The target is a Crp/Fnr family transcriptional regulator from Spirosomataceae.

Target sequence: MRQKLINYFAGISTLSHEELAEVLAQLTFKTFEKGSILIKEGQVSTQCFYIVEGLVRQYSLDDGLEKSVGFYSEYQTVMSISSLTEQKPSKYIFACLEDVTAIVGNPLEEQEMYAKYPKLEILTRSMIEQDFGQTQEDFANFVTSSPEKKVYKSNTKPPRTTPTSATASDCELFGH

Starting minibinder: SSEEFREFLEEIAERFLYMAIMALEMIQDRDDDYDDDGDDNDDDLEELFRFFERVLKKWQKLRYRAENLK

Folding the sequences together gives this model.
């Protein structure tokens, strides 16, 4: 598992495998069983969860009915933006659809982590650049696709091996 | 350095903001050009709206991170 993650990060950054192993050794990895709730509706959560393996569903409840809003798989981040930026409760539930391994961090500790681990900042910059590039590519593909036949229509589960949105997260590994 | 990383975050956040604006304009153009015509068009508008929301959230996140580095 950790070697698969190192291989992925080596493909998007200038850090060596050895440098990545050093950076990843400083991270907190946690495993959550299928059905676990990472963020509850009404929770003010300052944690972020960078998915290493597994699938998470974001949904809301409208009159007791679940309404899926998004899905998060490998190399994507689960977090409550309203909680982090406005200290407001989450409007959504983020639940594990399978066993999930994630790097768990607190974005409010960003400055201290970069001072301790400068290579983490380098990796984080690469992840953000990758995320923007992928998002730009996704937008271009959407704009140029035929309207009648996008593969994402009516599917409730995204492909596990090919992220359909940003592949790097809104959350840095330690700082967010 | 911290200031250089903050400037990087601000630049990337601005790029996400511009992309969100482009997506919003596309949503507005589709509403203006379109009468109720079927499920395919409703799904396309919903997908574009979800894309716009995702991009706007990325902008918000990066702006917050940049502000906390000052």

All structures and substitution effects described here come from computational prediction, not from measurement.

Can you tell whether F5L+Y64I damages the starting binder's interface with the target? Yes, predicted binding suffers greatly. Binder Phe5 lies against target Tyr114, Glu121, Thr124 and Arg125, while binder Tyr64 contacts target Leu84 and Thr85. With two smaller side chains, the binder has no reliable placement. Lost aromatic surface may be responsible, but this round cannot separate the substitutions.

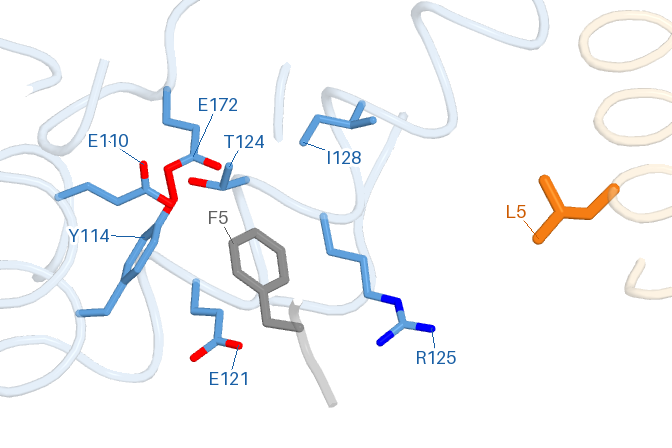
F5L is shown with the old side chain gray, the new one orange, and target residues including Tyr114 and Arg125 blue. In every panel, a dashed line is a polar contact in that particular model; the text goes by what most predictions agree on, which may be fewer bonds.

Quick check on M19F: gain, loss, or wash? A large predicted loss against the starting design. Binder Met19, on the first helix, nestles among target Phe132, Thr135, Gln136 and Phe139. The variant yields no trustworthy complex, perhaps because a rigid ring cannot follow this surface as flexible methionine does.

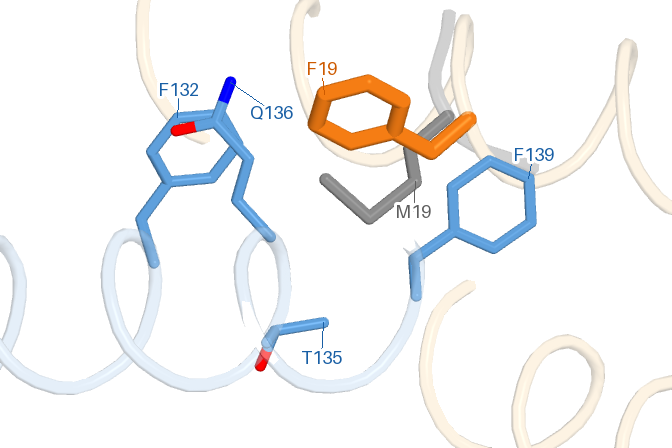
M19F appears with target Phe132, Thr135, Gln136 and Phe139.

Does Y64F make this a better binder? Yes, a far better one in the model, and it becomes the best design so far. Without its hydroxyl, this second-helix residue gives up a hydrogen bond to the backbone of target Leu84. The binder shifts, and the ring now reaches target Pro107 and Leu108 as well as Leu84 and Thr85. This largely nonpolar patch seems to prefer a nonpolar ring.

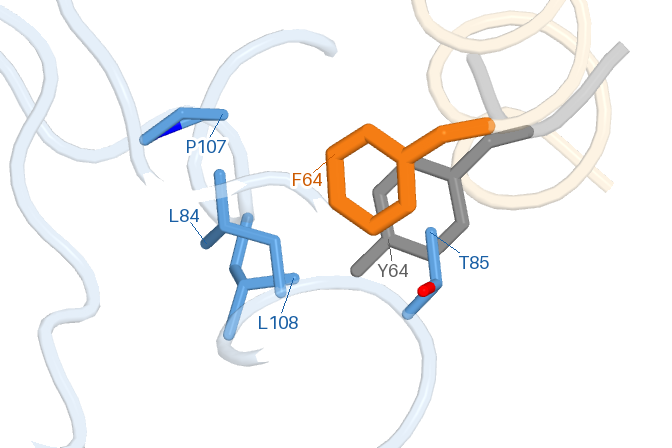
Y64F appears with target Leu84, Thr85, Pro107 and Leu108.

Does L69T weaken the interaction between the Y64F design and the target? Yes, it is predicted to weaken it sharply. Binder Leu69, near the end of the second helix, rests on target Gln111, and with threonine the binder cannot be placed with confidence. A smaller residue less suited to helices may loosen this end, at least in this design.

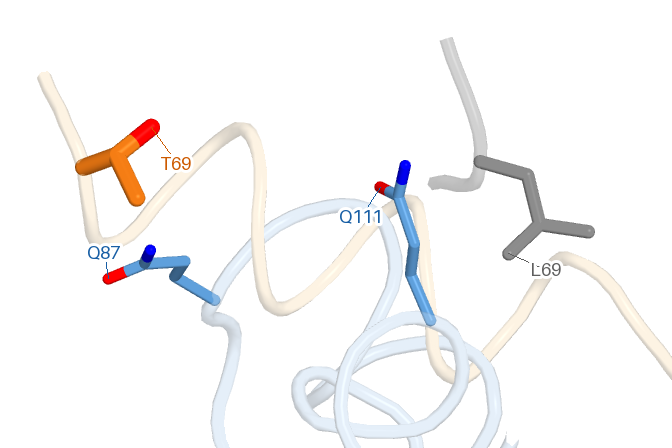
L69T is shown beside target Gln87 and Gln111.

If F16Y+N68Q were made, would binding suffer? No, it is expected to hold steady, and the pair is not kept. Binder Tyr16 adds hydrogen bonds to target Asp131 and the backbone of Phe132. Binder Gln68 still touches target Leu108 but lacks asparagine's hydrogen bond to the backbone of target Pro107. A gain and a loss may be cancelling.

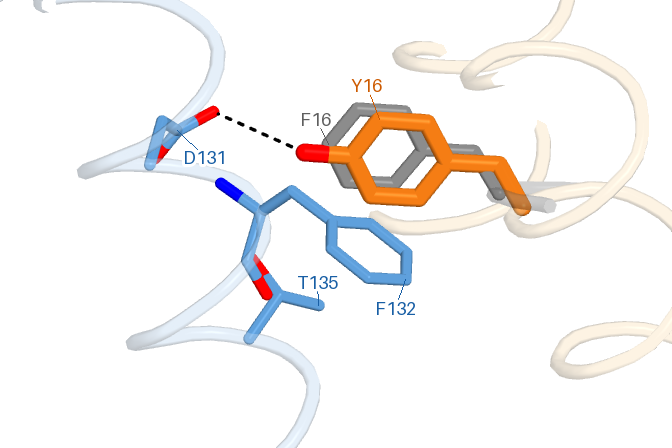
F16Y appears with target Asp131, Phe132 and Thr135.

Can you tell whether M19R+Q60E damages the interface? Yes, modelled binding suffers badly, and no dependable complex emerges. Arginine brings a charge to where binder Met19 sits between target Phe132 and Phe139, which is plausibly costly. Binder Gln60 only grazes target Ile81, but its replacement could contribute too.

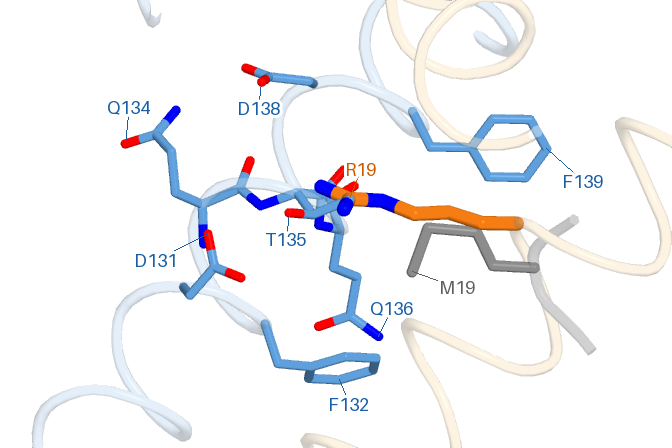
M19R is shown among target residues including Phe132, Thr135 and Phe139.

Is Q60N a gain, a loss, or a wash? A large computed loss, so the Y64F design stands. Shortening the binder's side chain by one carbon removes its faint contact with target Ile81, and the binder moves. So small a contact does not explain the size of the drop.

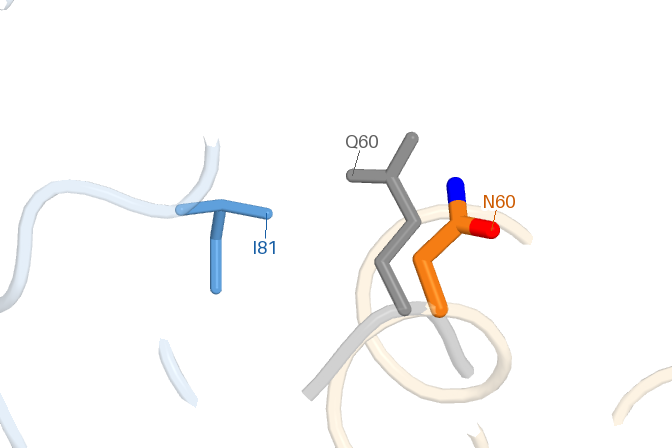
Q60N is shown beside target Ile81.

Does F16Y alone make this a better binder? Yes, it is predicted to, and it joins Y64F in the best design so far. The binder's ring stays against target Phe132 and Thr135 and gains hydrogen bonds to target Asp131 and the Phe132 backbone. Here a hydroxyl finds useful partners, apparently outweighing the lost packing of binder Lys58 against target Asp131. This suggests that N68Q masked the benefit in the earlier round.

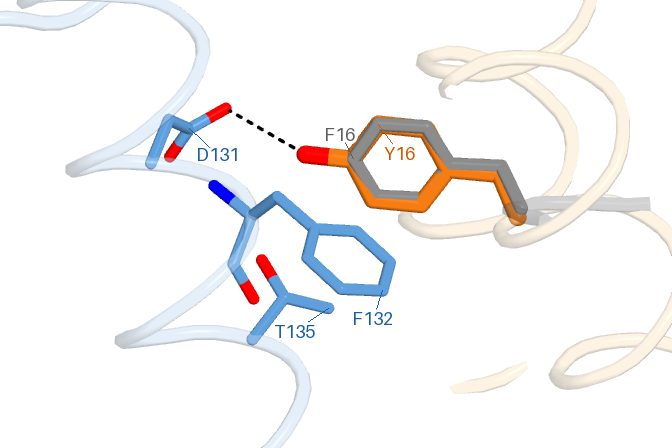
F16Y is shown beside target Asp131, Phe132 and Thr135.

Does F5L weaken the interaction between the F16Y+Y64F design and the target? No, the modelled interaction is essentially unaffected, and binder Phe5 stays. Leucine holds on to target Tyr114 and Glu121 but loses Thr124 and Arg125. New hydrogen bonds, from binder Ser1 to target Glu121 and binder Lys57 to target Gln58, may compensate. The first round's loss could therefore reflect Y64I or a less tolerant starting design.

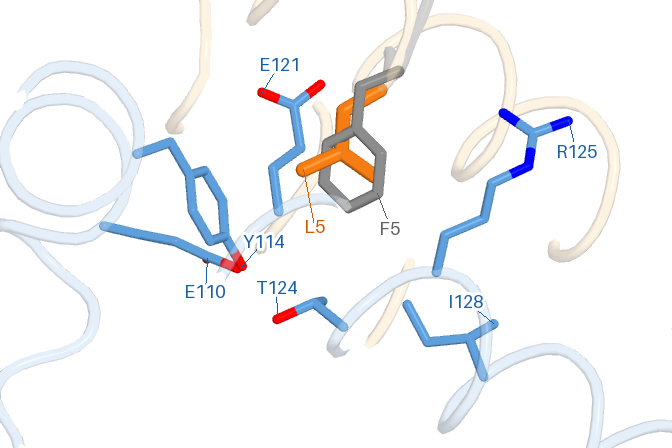
F5L appears with target residues including Tyr114, Glu121, Thr124 and Arg125.

If L69T were made now, would binding suffer? No, predicted binding would hold steady, and the substitution is not adopted. Binder Thr69 contacts target Gln111 as leucine does. Only F16Y distinguishes this round from the earlier L69T round, so its extra anchoring may make the helix end less critical.

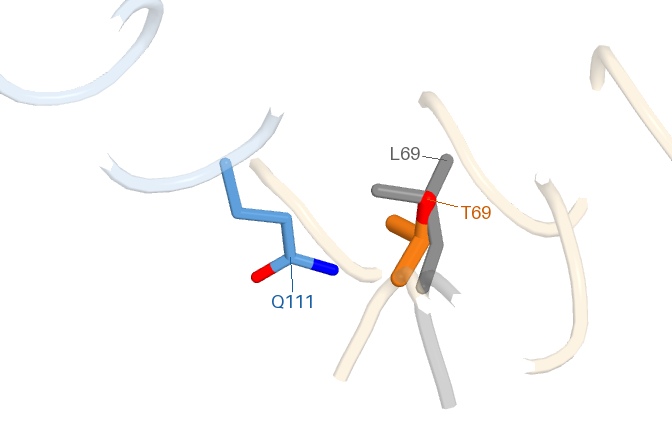
L69T appears with target Gln111.

Can you tell whether R50L damages the interface? No, binding is expected to hold, and the best design so far is unchanged. Neither side chain makes a lasting target contact from this second-helix position in these structures. Binder Ala23 gains contact with target Phe139, without evident benefit.

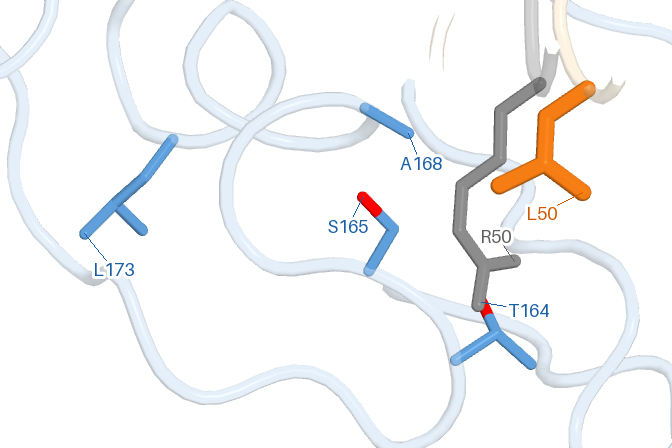
R50L is shown with target Thr164, Ser165, Ala168 and Leu173.

Quick check on D37G: gain, loss, or wash? A predicted wash, so binder Asp37 stays. It lies in the loop between the helices, where neither aspartate nor glycine consistently meets the target. That probably explains the indifference, although the binder does shift.

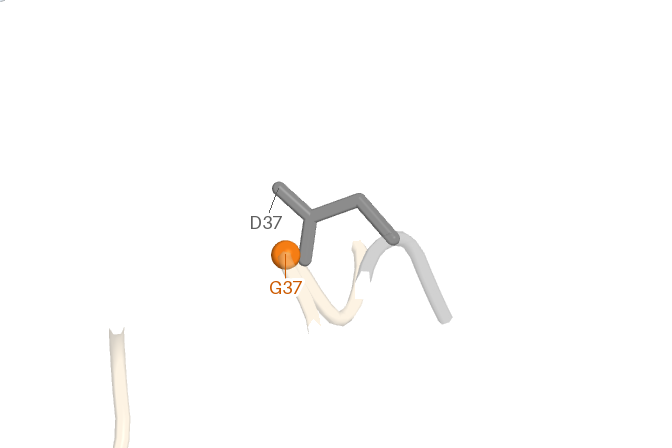
D37G is shown with no target residue near enough to draw.

Does I12F+A23E make this a better binder? No, the prediction is a much worse one, with no credible bound arrangement. Binder Ile12 lies against target Ile128 and Phe132, and binder Ala23 just brushes target Phe139. The larger ring might crowd its neighbors, or glutamate might bury a charge against an aromatic face. This round alone cannot say which.

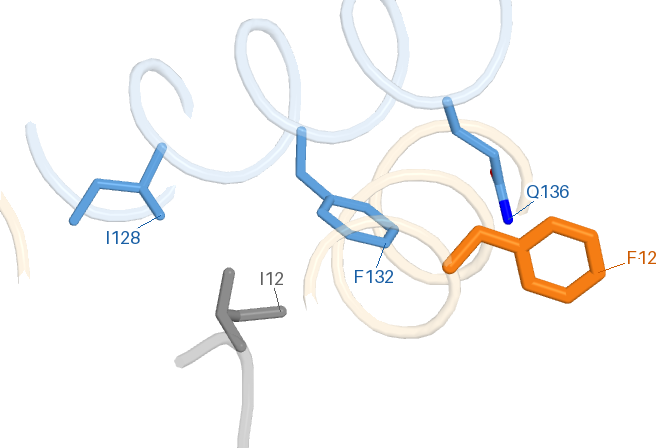
I12F appears with target Ile128, Phe132 and Gln136.

Does M26L+K61F weaken the interaction? No, the predicted interaction tightens, and both substitutions are carried forward. Binder Lys61 touches target Met79 and Ile81 and hydrogen-bonds to the Thr77 backbone. Phenylalanine trades that bond for added contacts with target Cys48, Leu84 and Pro107, a hydrophobic cluster suited to a ring. Binder Leu26 keeps target Phe142 and Val143 but leaves Phe139, which binder Ala23 now contacts. The broader packing at position 61 is a plausible cause, though neither substitution is tested alone.

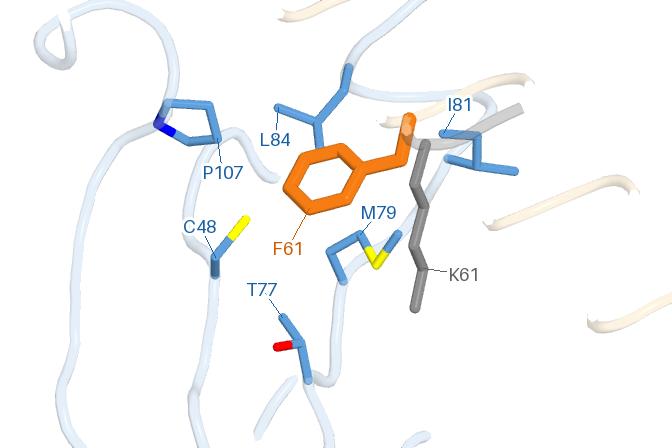
K61F appears with target Cys48, Thr77, Met79, Ile81, Leu84 and Pro107.

If I12F alone were made, would binding suffer? No, computed binding would stay about level, and binder Ile12 remains. The ring keeps target Ile128 and Phe132 and adds Glu129, while binder Lys58 loses contact with target Thr135. This tolerance points toward A23E as the earlier problem, although the surrounding design has since changed.

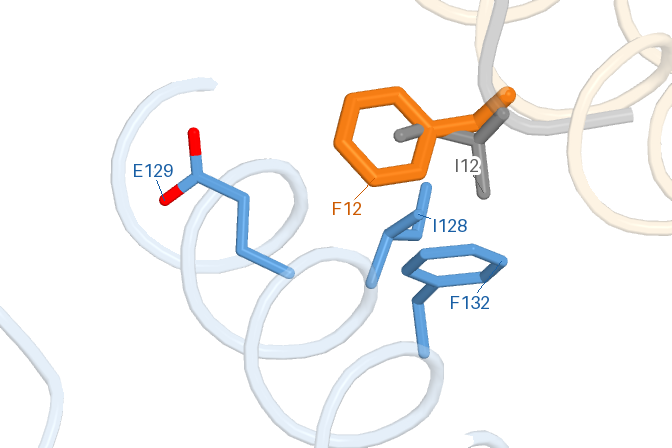
I12F is shown beside target Ile128, Glu129 and Phe132.

The best design overall carries F16Y+M26L+K61F+Y64F and is predicted to bind far better than the start, with a confidently modelled interface.

Final sequence: SSEEFREFLEEIAERYLYMAIMALELIQDRDDDYDDDGDDNDDDLEELFRFFERVLKKWQFLRFRAENLK

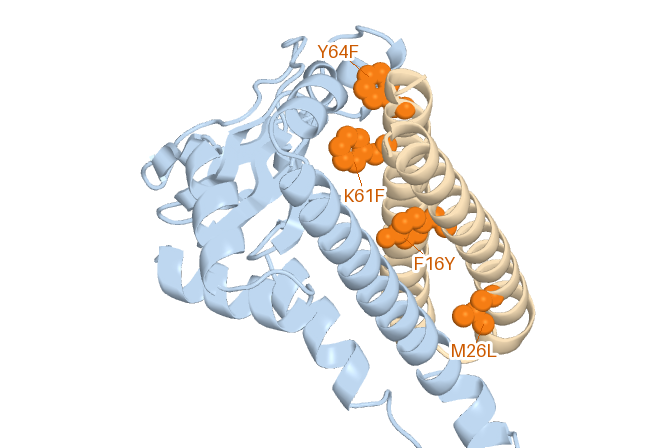
The whole final complex shows the target in pale blue, the binder in pale orange, and side chains differing from the start as orange spheres.

The predictions favor a binder whose first helix lays a hydrophobic stripe along the target from Arg125 to Val143, using binder Phe5, Phe8, Ile12, Met19, Met22, Ala23 and Leu26. Within that stripe they favor flexible methionine at 19 and tyrosine at 16, where it can hydrogen-bond to target Asp131. On the second helix, they favor phenylalanine at 64 and, tested only alongside Leu26, at 61, both facing the nonpolar patch around target Leu84. Binder Phe51 adds packing against target Phe139 and Phe142, and binder Lys58 and Arg65 form salt bridges with target Asp131 and Glu110, though none of these three is varied.

The predictions argue against phenylalanine at binder position 19 and asparagine at 60. Less certainly, because the evidence comes from pairs, they also disfavor isoleucine at 64, arginine at 19 and glutamate at 23 or 60. Binder positions 5, 12, 37, 50 and 69 accept the substitutions tried once Tyr16 and Phe64 are in place, but that tolerance may not carry over to a design lacking either.